# Substitutions in a nanobody against a BMC domain

The target was a BMC domain from Eubacteriales, a fold known from the shells of bacterial microcompartments. The site lay mainly on its helices, and the binder was a 121-residue nanobody.

Target sequence: MLTIRIILAPDSGTVNLLSRRTGPDGKVRLQEKRPGAIGLFEARLPDLYYYADCAVKASNVAAIEISGNCPQHVSTIALLGDVEAVRHSLGVIRQLEAEGGKDEI

Starting nanobody: QVQLVESGGGLVQAGDSLRLSCAASGLISSIKIMGWFRQAPGREREFVASILVKVGVTYGTDSVKGRFAISRDNAKNTMYLQMNSLKPEDTAVYYCAASRGYRLDPKSAYWGQGTQVTVSS

The predicted pose of the binder on its target:
């Protein structure tokens, strides 16, 4: 099941919490420009990376992976960008799920 | 190949409402996103709003937020733009667009022929 959340105008404390859970590239992206929104989605790894790639191609967002103590087959991507760009990319992910696009290649 | 036909344009007074329609036909099963652009005389064509066809998520420009609403009837393969509180600055040719990708790229999108909206003061 796909879990999606959006954080509008994220508080600096929230950004700091996320910064602690991403690698050096993700930390740089969070510091370069305060995002207007952060979109979070959780998926199994094949879907996770497929959806991340579709998201960055669909709008002007950056994708960073958020690490945790989750099972190795499920993880979280944070999408960083302006509110409308993040909303669009999350919509694309929902549409990909609804289409069952993970069934065939 | 995809055909897009706009309708619903016309001459109205400031403050009036109009609803534009865009009927899609042809090989439309792979269309992922539809939207509206507009072009005023002497200006570049500008994005107005878009809708993801399956899940109905919308995205719109700030200048029309609160006044224009995009929607779609999946059964009829028809997209709508409800335009409320019209202003003379909304005067333009309105174009329907559709894409097989998840972005309305002007170079790869399908386009309608446009419908004129004129708002008099």
């Amino acid at each position: 099941m796909l879990t999606i959340r959006i954080i509008l105008a994220p508080d600096s404390g929230t950004v700091n919490l996320l910064s602690r859970r991403t690698g050096p590239d993700g930390k740089v992206r969070l510091q370069e420009k305060r995002p207007g929104a952060i979109g979070l989605f959780e998926a199994r790894l094949p879907d996770l990376y497929y959806y991340a790639d579709c998201a960055v191609k669909a709008s002007n967002v950056a994708a960073i992976e958020i690490s945790g103590n989750c099972p190795q087959h499920v993880s979280t991507i944070a999408l960083l960008g302006d509110v409308e760009a993040v909303r669009h990319s999350l919509g694309v992910i929902r549409q990909l799920e609804a289409e069952g696009g993970k069934d065939e290649i | 190949q995809v055909q897009l036909v706009e309708s619903g344009g016309g001459l109205v007074q400031a403050g009036d409402s109009l609803r534009l329609s865009c009927a899609a036909s042809g090989l439309i099963s792979s269309i992922k996103i539809m939207g509206w652009f507009r072009q005023a005389p002497g200006r570049e064509r500008e994005f107005v709003a878009s809708i993801l066809v399956k899940v109905g998520v919308t995205y719109g420009t700030d200048s029309v937020k609160g006044r224009f609403a995009i929607s779609r009837d999946n059964a009829k393969n028809t997209m709508y733009l409800q335009m409320n509180s019209l202003k003379p600055e909304d005067t333009a040719v309105y174009y329907c667009a559709a894409s097989r990708g998840y972005r309305l790229d002007p170079k790869s999108a399908y386009w309608g022929q446009g419908t004129q909206v004129t708002v008099s003061s």

All the structures we will look at were modeled, so every effect on binding is a prediction, not a measurement. Numbering runs sequentially along each chain, with no antibody scheme.

At the start, the nanobody's three CDR loops met the target helix running from Glu84 to Glu99, and CDR3 also reached the target's Ala58. Each candidate was compared with the parent sequence, meaning the best design up to that point.

## V53P

V53P, in CDR2, was predicted to weaken binding. The binder's Val53 had made a backbone hydrogen bond to the target's Gln95, and with proline the complex could not be modeled reliably. Proline lacks an amide hydrogen and restricts the backbone, either of which might have disturbed the loop.

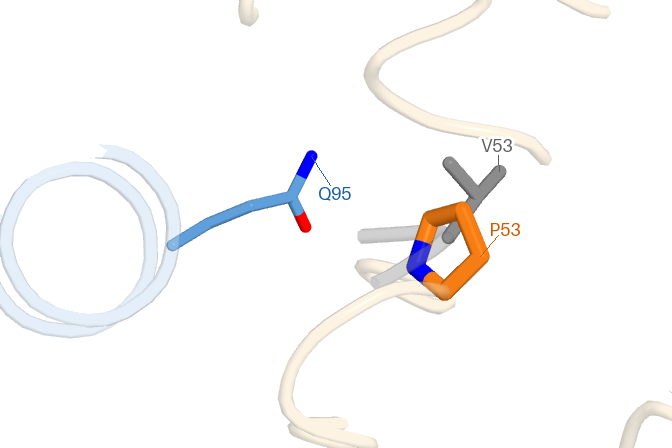
V53P near the target's Gln95, with the old side chain gray, the new one orange and target residues blue. Throughout, dashed lines are the polar contacts of just the one model drawn; a bond that most other predictions lack is treated as absent in the text.

## K32R

In CDR1, K32R strengthened predicted binding and entered the parent sequence. Like lysine, arginine formed a salt bridge with the target's Glu99 and a backbone hydrogen bond to its Gln95. Meanwhile, the binder's Tyr102 lost its contacts with both. Arginine's broad guanidinium group may have paired better with the carboxylate, though the contacts alone did not explain the gain.

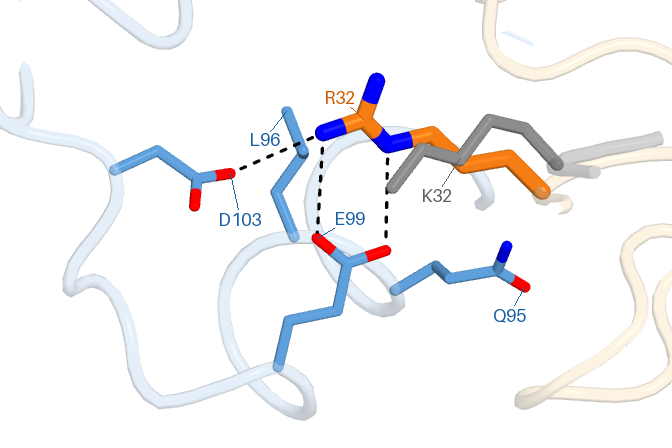
K32R with the target's Gln95, Leu96, Glu99 and Asp103.

## R32Y

Weaker binding was predicted for R32Y. Where arginine had held the target's Gln95 and Glu99, tyrosine yielded no dependable placement of the nanobody. A neutral ring cannot form the salt bridge, which was a plausible cause.

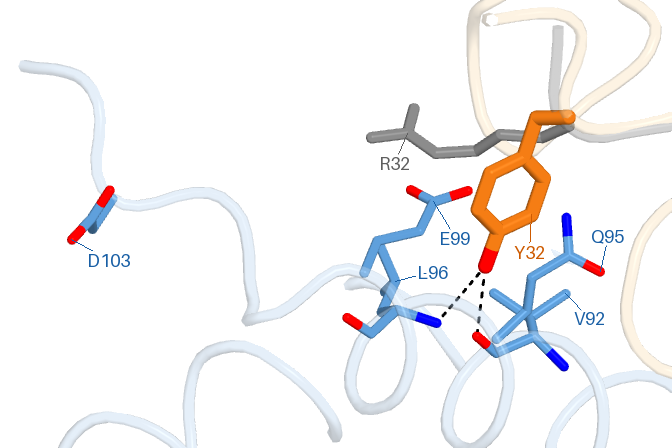
R32Y among the target's Val92, Gln95, Leu96, Glu99 and Asp103.

## K54R

K54R left predicted binding about the same, so the parent sequence kept lysine. This CDR2 residue had rested against the target's Gln95 and hydrogen-bonded to it through the backbone. Arginine did both, reached the target's Ala98 and Glu99, and added a hydrogen bond to the Ala98 backbone. Notice that extra contacts brought no clear benefit.

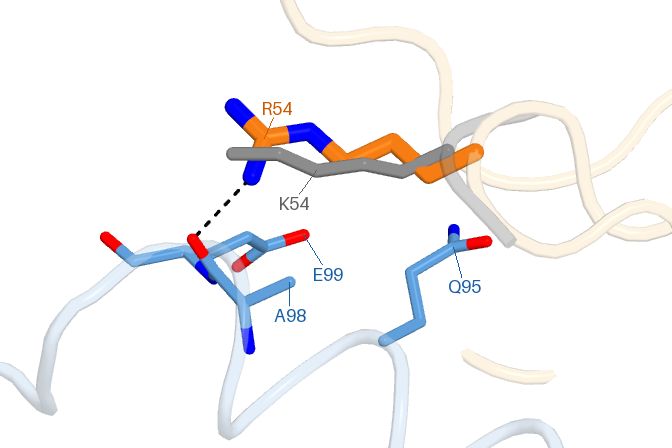
K54R beside the target's Gln95, Ala98 and Glu99.

## Y102F

The CDR3 substitution Y102F was predicted to strengthen binding and was carried forward. Tyrosine had lain against the target's Cys54, Ala58, Val92 and Leu96. Phenylalanine kept the last two, traded the others for Gln95, and preserved a backbone hydrogen bond to the target's His88. The binder's Val55 lost its backbone hydrogen bond to Gln95.

Why might removing a hydroxyl help? Tyrosine's hydrogen bond to the target's Glu99 had already gone with K32R, so a plain ring probably suited these largely nonpolar surroundings better.

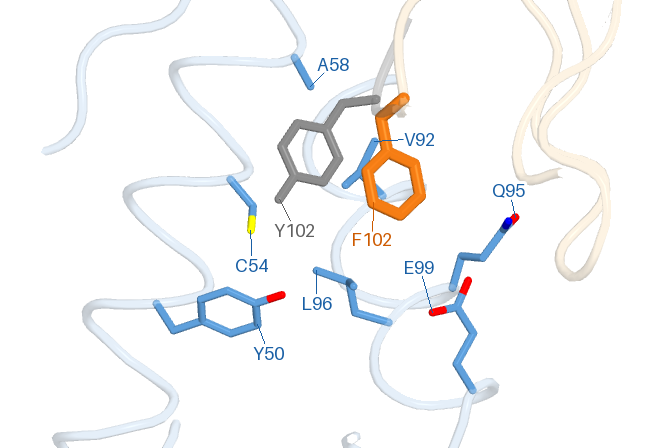
Y102F with target residues including Cys54, Ala58, Val92, Gln95 and Leu96.

## K54T

Predicted binding hardly moved with K54T, which was not kept. Threonine gave up lysine's contact with the target's Glu99 but retained the packing and backbone hydrogen bond at Gln95, and the binder's Val55 regained its own bond there. Positive charge seemed dispensable at this position.

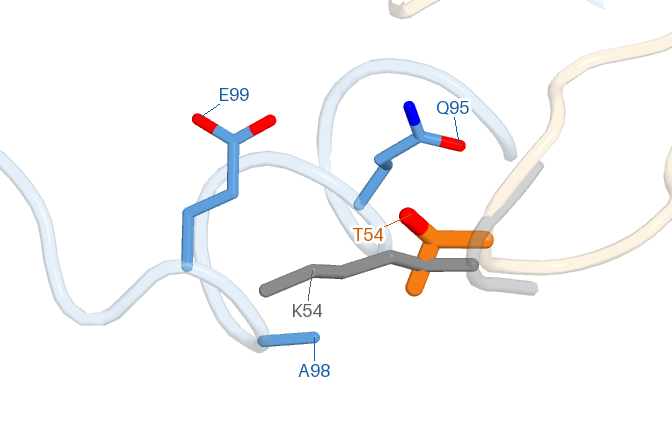
K54T near the target's Gln95, Ala98 and Glu99.

## K54N

K54N was expected to weaken binding. Asparagine, like threonine, held the target's Gln95 and lost Glu99, so its own contacts did not explain the difference. The binder's Val53 lost its backbone hydrogen bond to Gln95, perhaps reflecting a shift in the loop.

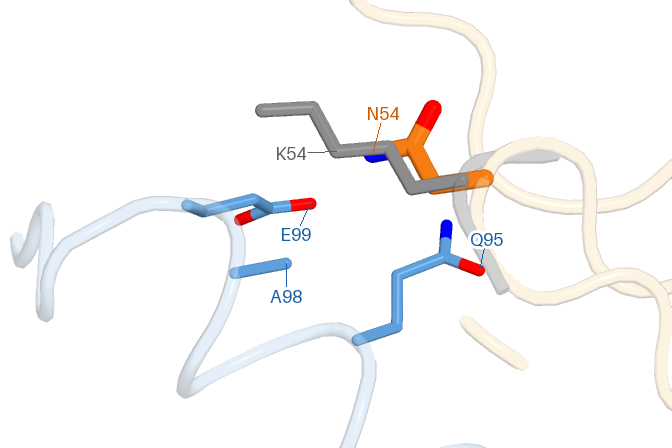
K54N alongside the target's Gln95, Ala98 and Glu99.

## R32Q

With R32Q, predicted binding weakened. Glutamine kept the backbone bond and made hydrogen bonds to the target's Gln95 and Glu99, but the salt bridge was gone. In the binder's CDR2, Val55 gained a backbone hydrogen bond to Gln95 as Val53 lost one. Neutral hydrogen bonding apparently could not replace the charge pair.

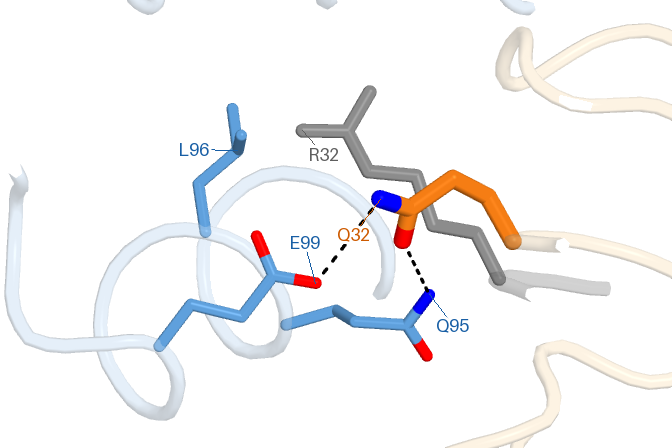
R32Q facing the target's Gln95, Leu96 and Glu99.

## R32V/V55D

Together, R32V/V55D were predicted to weaken binding greatly. The pair removed the arginine that bridged to the target's Glu99 and charged a CDR2 position that had nestled against the target's Gly91, Arg94 and Gln95. No reliable complex emerged, and this candidate alone could not apportion the blame.

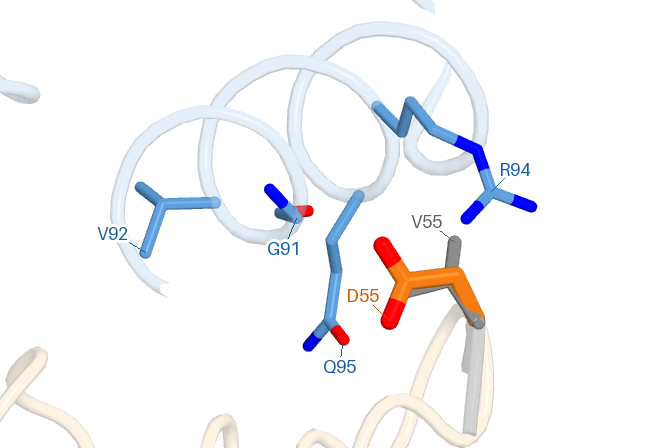
V55D, with the variant laid onto the earlier design's pose, near the target's Gly91, Val92, Arg94 and Gln95.

## V55D

On its own, V55D also greatly weakened predicted binding. Valine's packing against the target's Gly91, Arg94 and Gln95 again gave way to an uncertain model. Although Arg94 might look like a partner for aspartate, pressing a carboxylate against the helix probably cost too much lost hydration. This substitution was enough to account for the previous result, leaving the effect of R32V unknown.

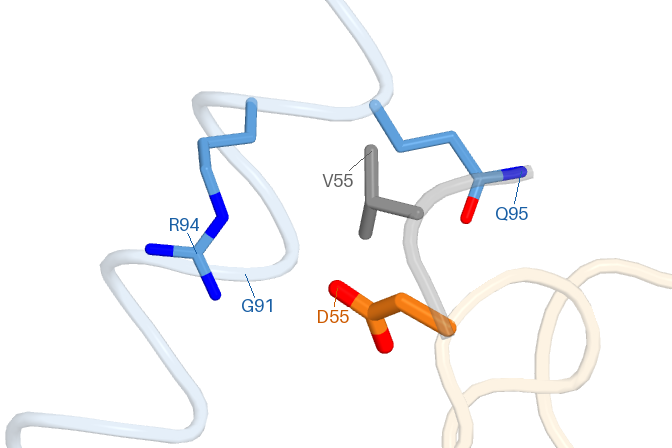
V55D against the target's Gly91, Arg94 and Gln95.

## K54T/R103V

K54T/R103V made little difference to predicted binding, and the parent sequence stayed. Threonine again kept the target's Gln95 and lost Glu99, while the binder's Val55 recovered its backbone bond. In CDR3, valine touched the target's Ala58 as arginine had. Since K54T alone was neutral, position 103 appeared not to need its charge.

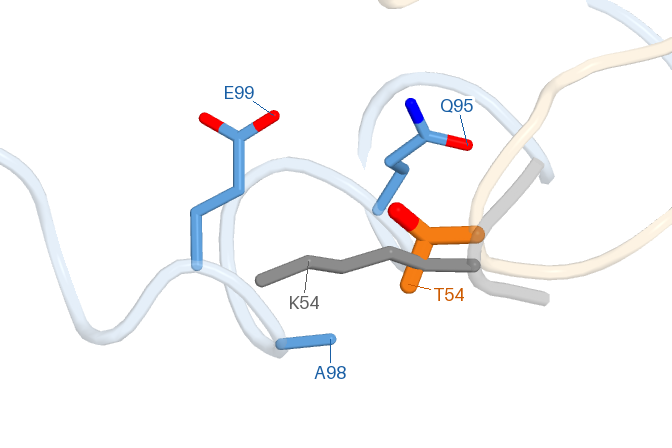
K54T, from K54T/R103V, with the target's Gln95, Ala98 and Glu99.

## I33L/Y59W

I33L/Y59W was predicted to strengthen binding, and both substitutions joined the parent sequence. In CDR1, isoleucine had only grazed the target's His88, whereas leucine settled against it. In CDR2, tyrosine had contacted the target's Glu84, and the larger tryptophan also covered the target's Ser59, Ala85 and His88. The binder's Leu52 gained contact with Gln95, while its Val55 lost Gly91.

Fuller packing around the histidine was a likely reason, but neither substitution was tried alone, so neither can take the credit.

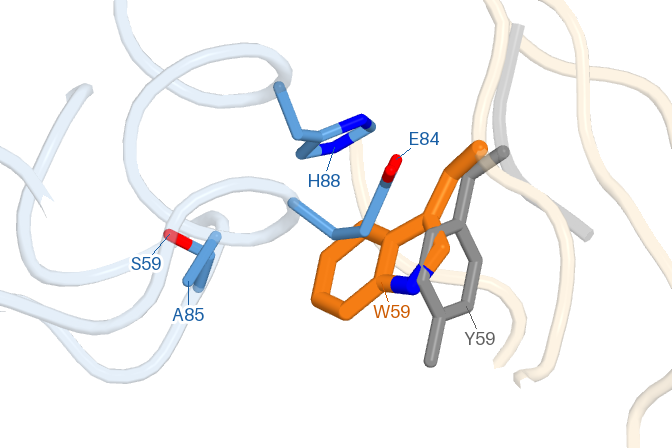
Y59W, from I33L/Y59W, with the target's Ser59, Glu84, Ala85 and His88.

## R32W

The prediction for R32W was weaker binding. Tryptophan kept the backbone hydrogen bond and spread over the target's Val92, Gln95, Leu96 and Glu99, but it formed no salt bridge. The binder's Val55 regained Gly91 and its bond to Gln95, and its Phe102 exchanged Gln95 for the target's Cys54. Broader packing evidently did not repay the lost charge.

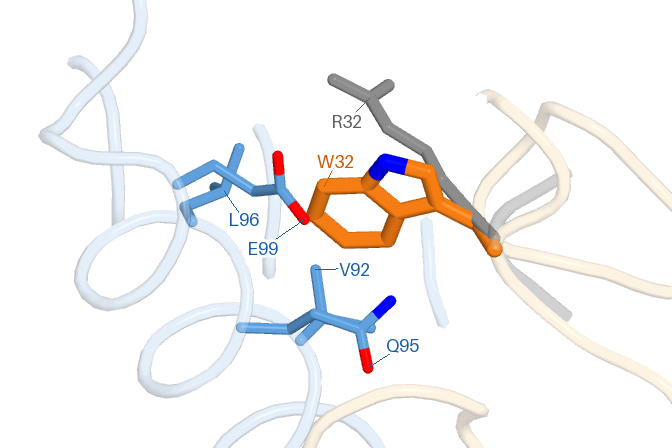
R32W across the target's Val92, Gln95, Leu96 and Glu99.

## V53T

V53T produced no clear change in predicted binding and was set aside. Valine now only brushed the target's Gln95, and the similarly shaped threonine restored the backbone hydrogen bond. The binder's Val55 regained Gly91 and its bond to Gln95, and its Val57 reached the target's Arg87. Once again, added contacts brought no advantage.

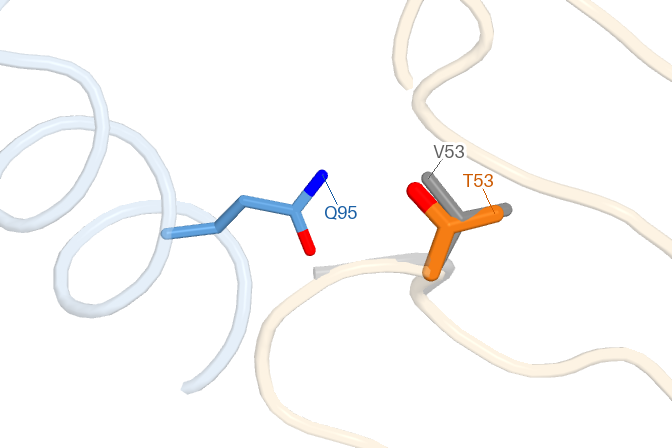
V53T next to the target's Gln95.

## V53L/R103Y

A large loss of binding was predicted for V53L/R103Y. Leucine, like valine, scarcely met the target's Gln95. Arginine had lain against the target's Lys57 and Ala58, but tyrosine merely skimmed Lys57, and the binder's Leu33 came away from His88. Either bulky replacement might have displaced a loop, and their effects were not separated.

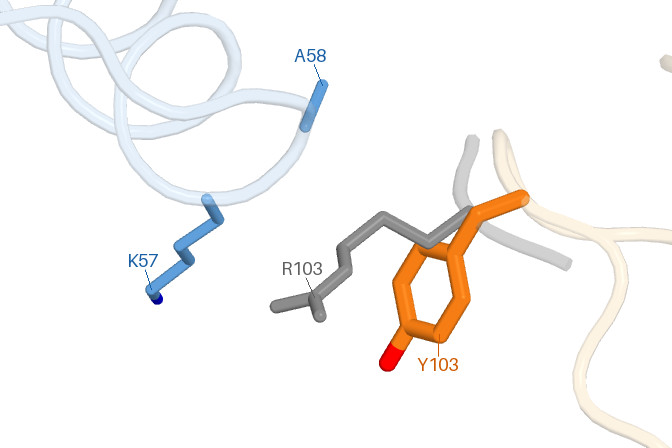
R103Y, from V53L/R103Y, near the target's Lys57 and Ala58.

## P106I

Predicted binding was essentially unchanged by P106I, which was not adopted. Neither residue at this CDR3 position contacted the target consistently, which probably explains the tolerance. Elsewhere, the binder's Val55 regained contact with the target's Gly91.

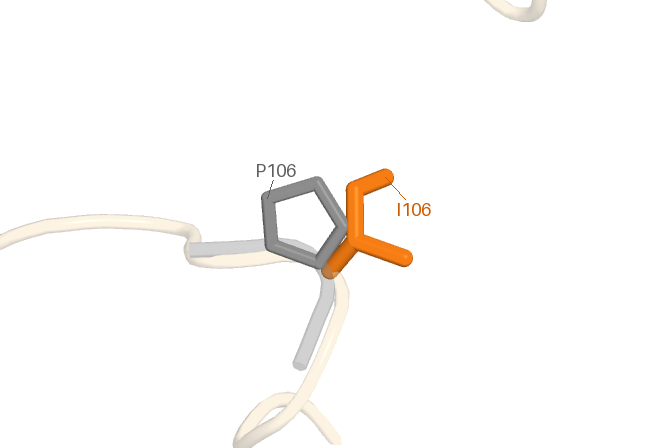
P106I, with no target residue close enough to be drawn.

## K32R/I33L/Y59W/Y102F

The best design overall carried K32R/I33L/Y59W/Y102F. It was predicted to bind far more strongly than the starting nanobody, and its interface was modeled with confidence.

Final nanobody: QVQLVESGGGLVQAGDSLRLSCAASGLISSIRLMGWFRQAPGREREFVASILVKVGVTWGTDSVKGRFAISRDNAKNTMYLQMNSLKPEDTAVYYCAASRGFRLDPKSAYWGQGTQVTVSS

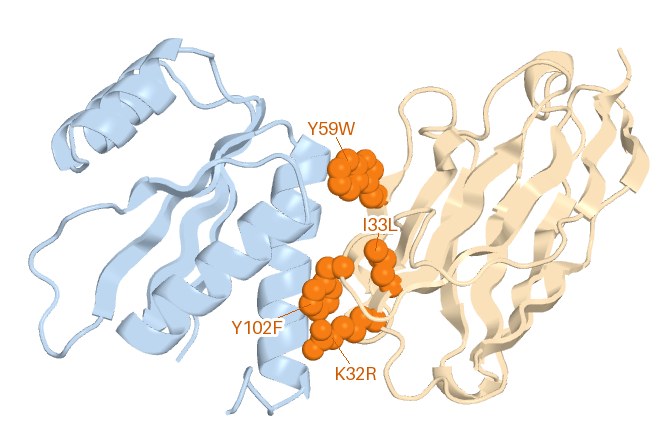
The whole final complex, with the target pale blue, the binder pale orange and side chains that differ from the start as orange spheres.

So what did this target want? The predictions favored a nonpolar center with a salt bridge at each end of the helix. The binder's Arg32 paired with the target's Glu99 and did better than lysine, glutamine, tyrosine or tryptophan. Its framework Lys65 paired with the target's Glu84, though that position was never varied.

Between them, the models favored phenylalanine at binder position 102, against the target's Val92 and Leu96, and Leu33 with Trp59 around the target's His88. The binder's Leu52, Val55 and Val57 covered the stretch from Gly91 to Gln95, and that glutamine took hydrogen bonds from the backbone of binder positions 32 and 54. Position 54 accepted lysine, arginine or threonine, while 103 appeared to tolerate valine and 106 accepted isoleucine.

The predictions argued against a neutral residue at binder position 32, proline at 53 and asparagine at 54, and most strongly against aspartate at 55 and the combination of Leu53 with Tyr103.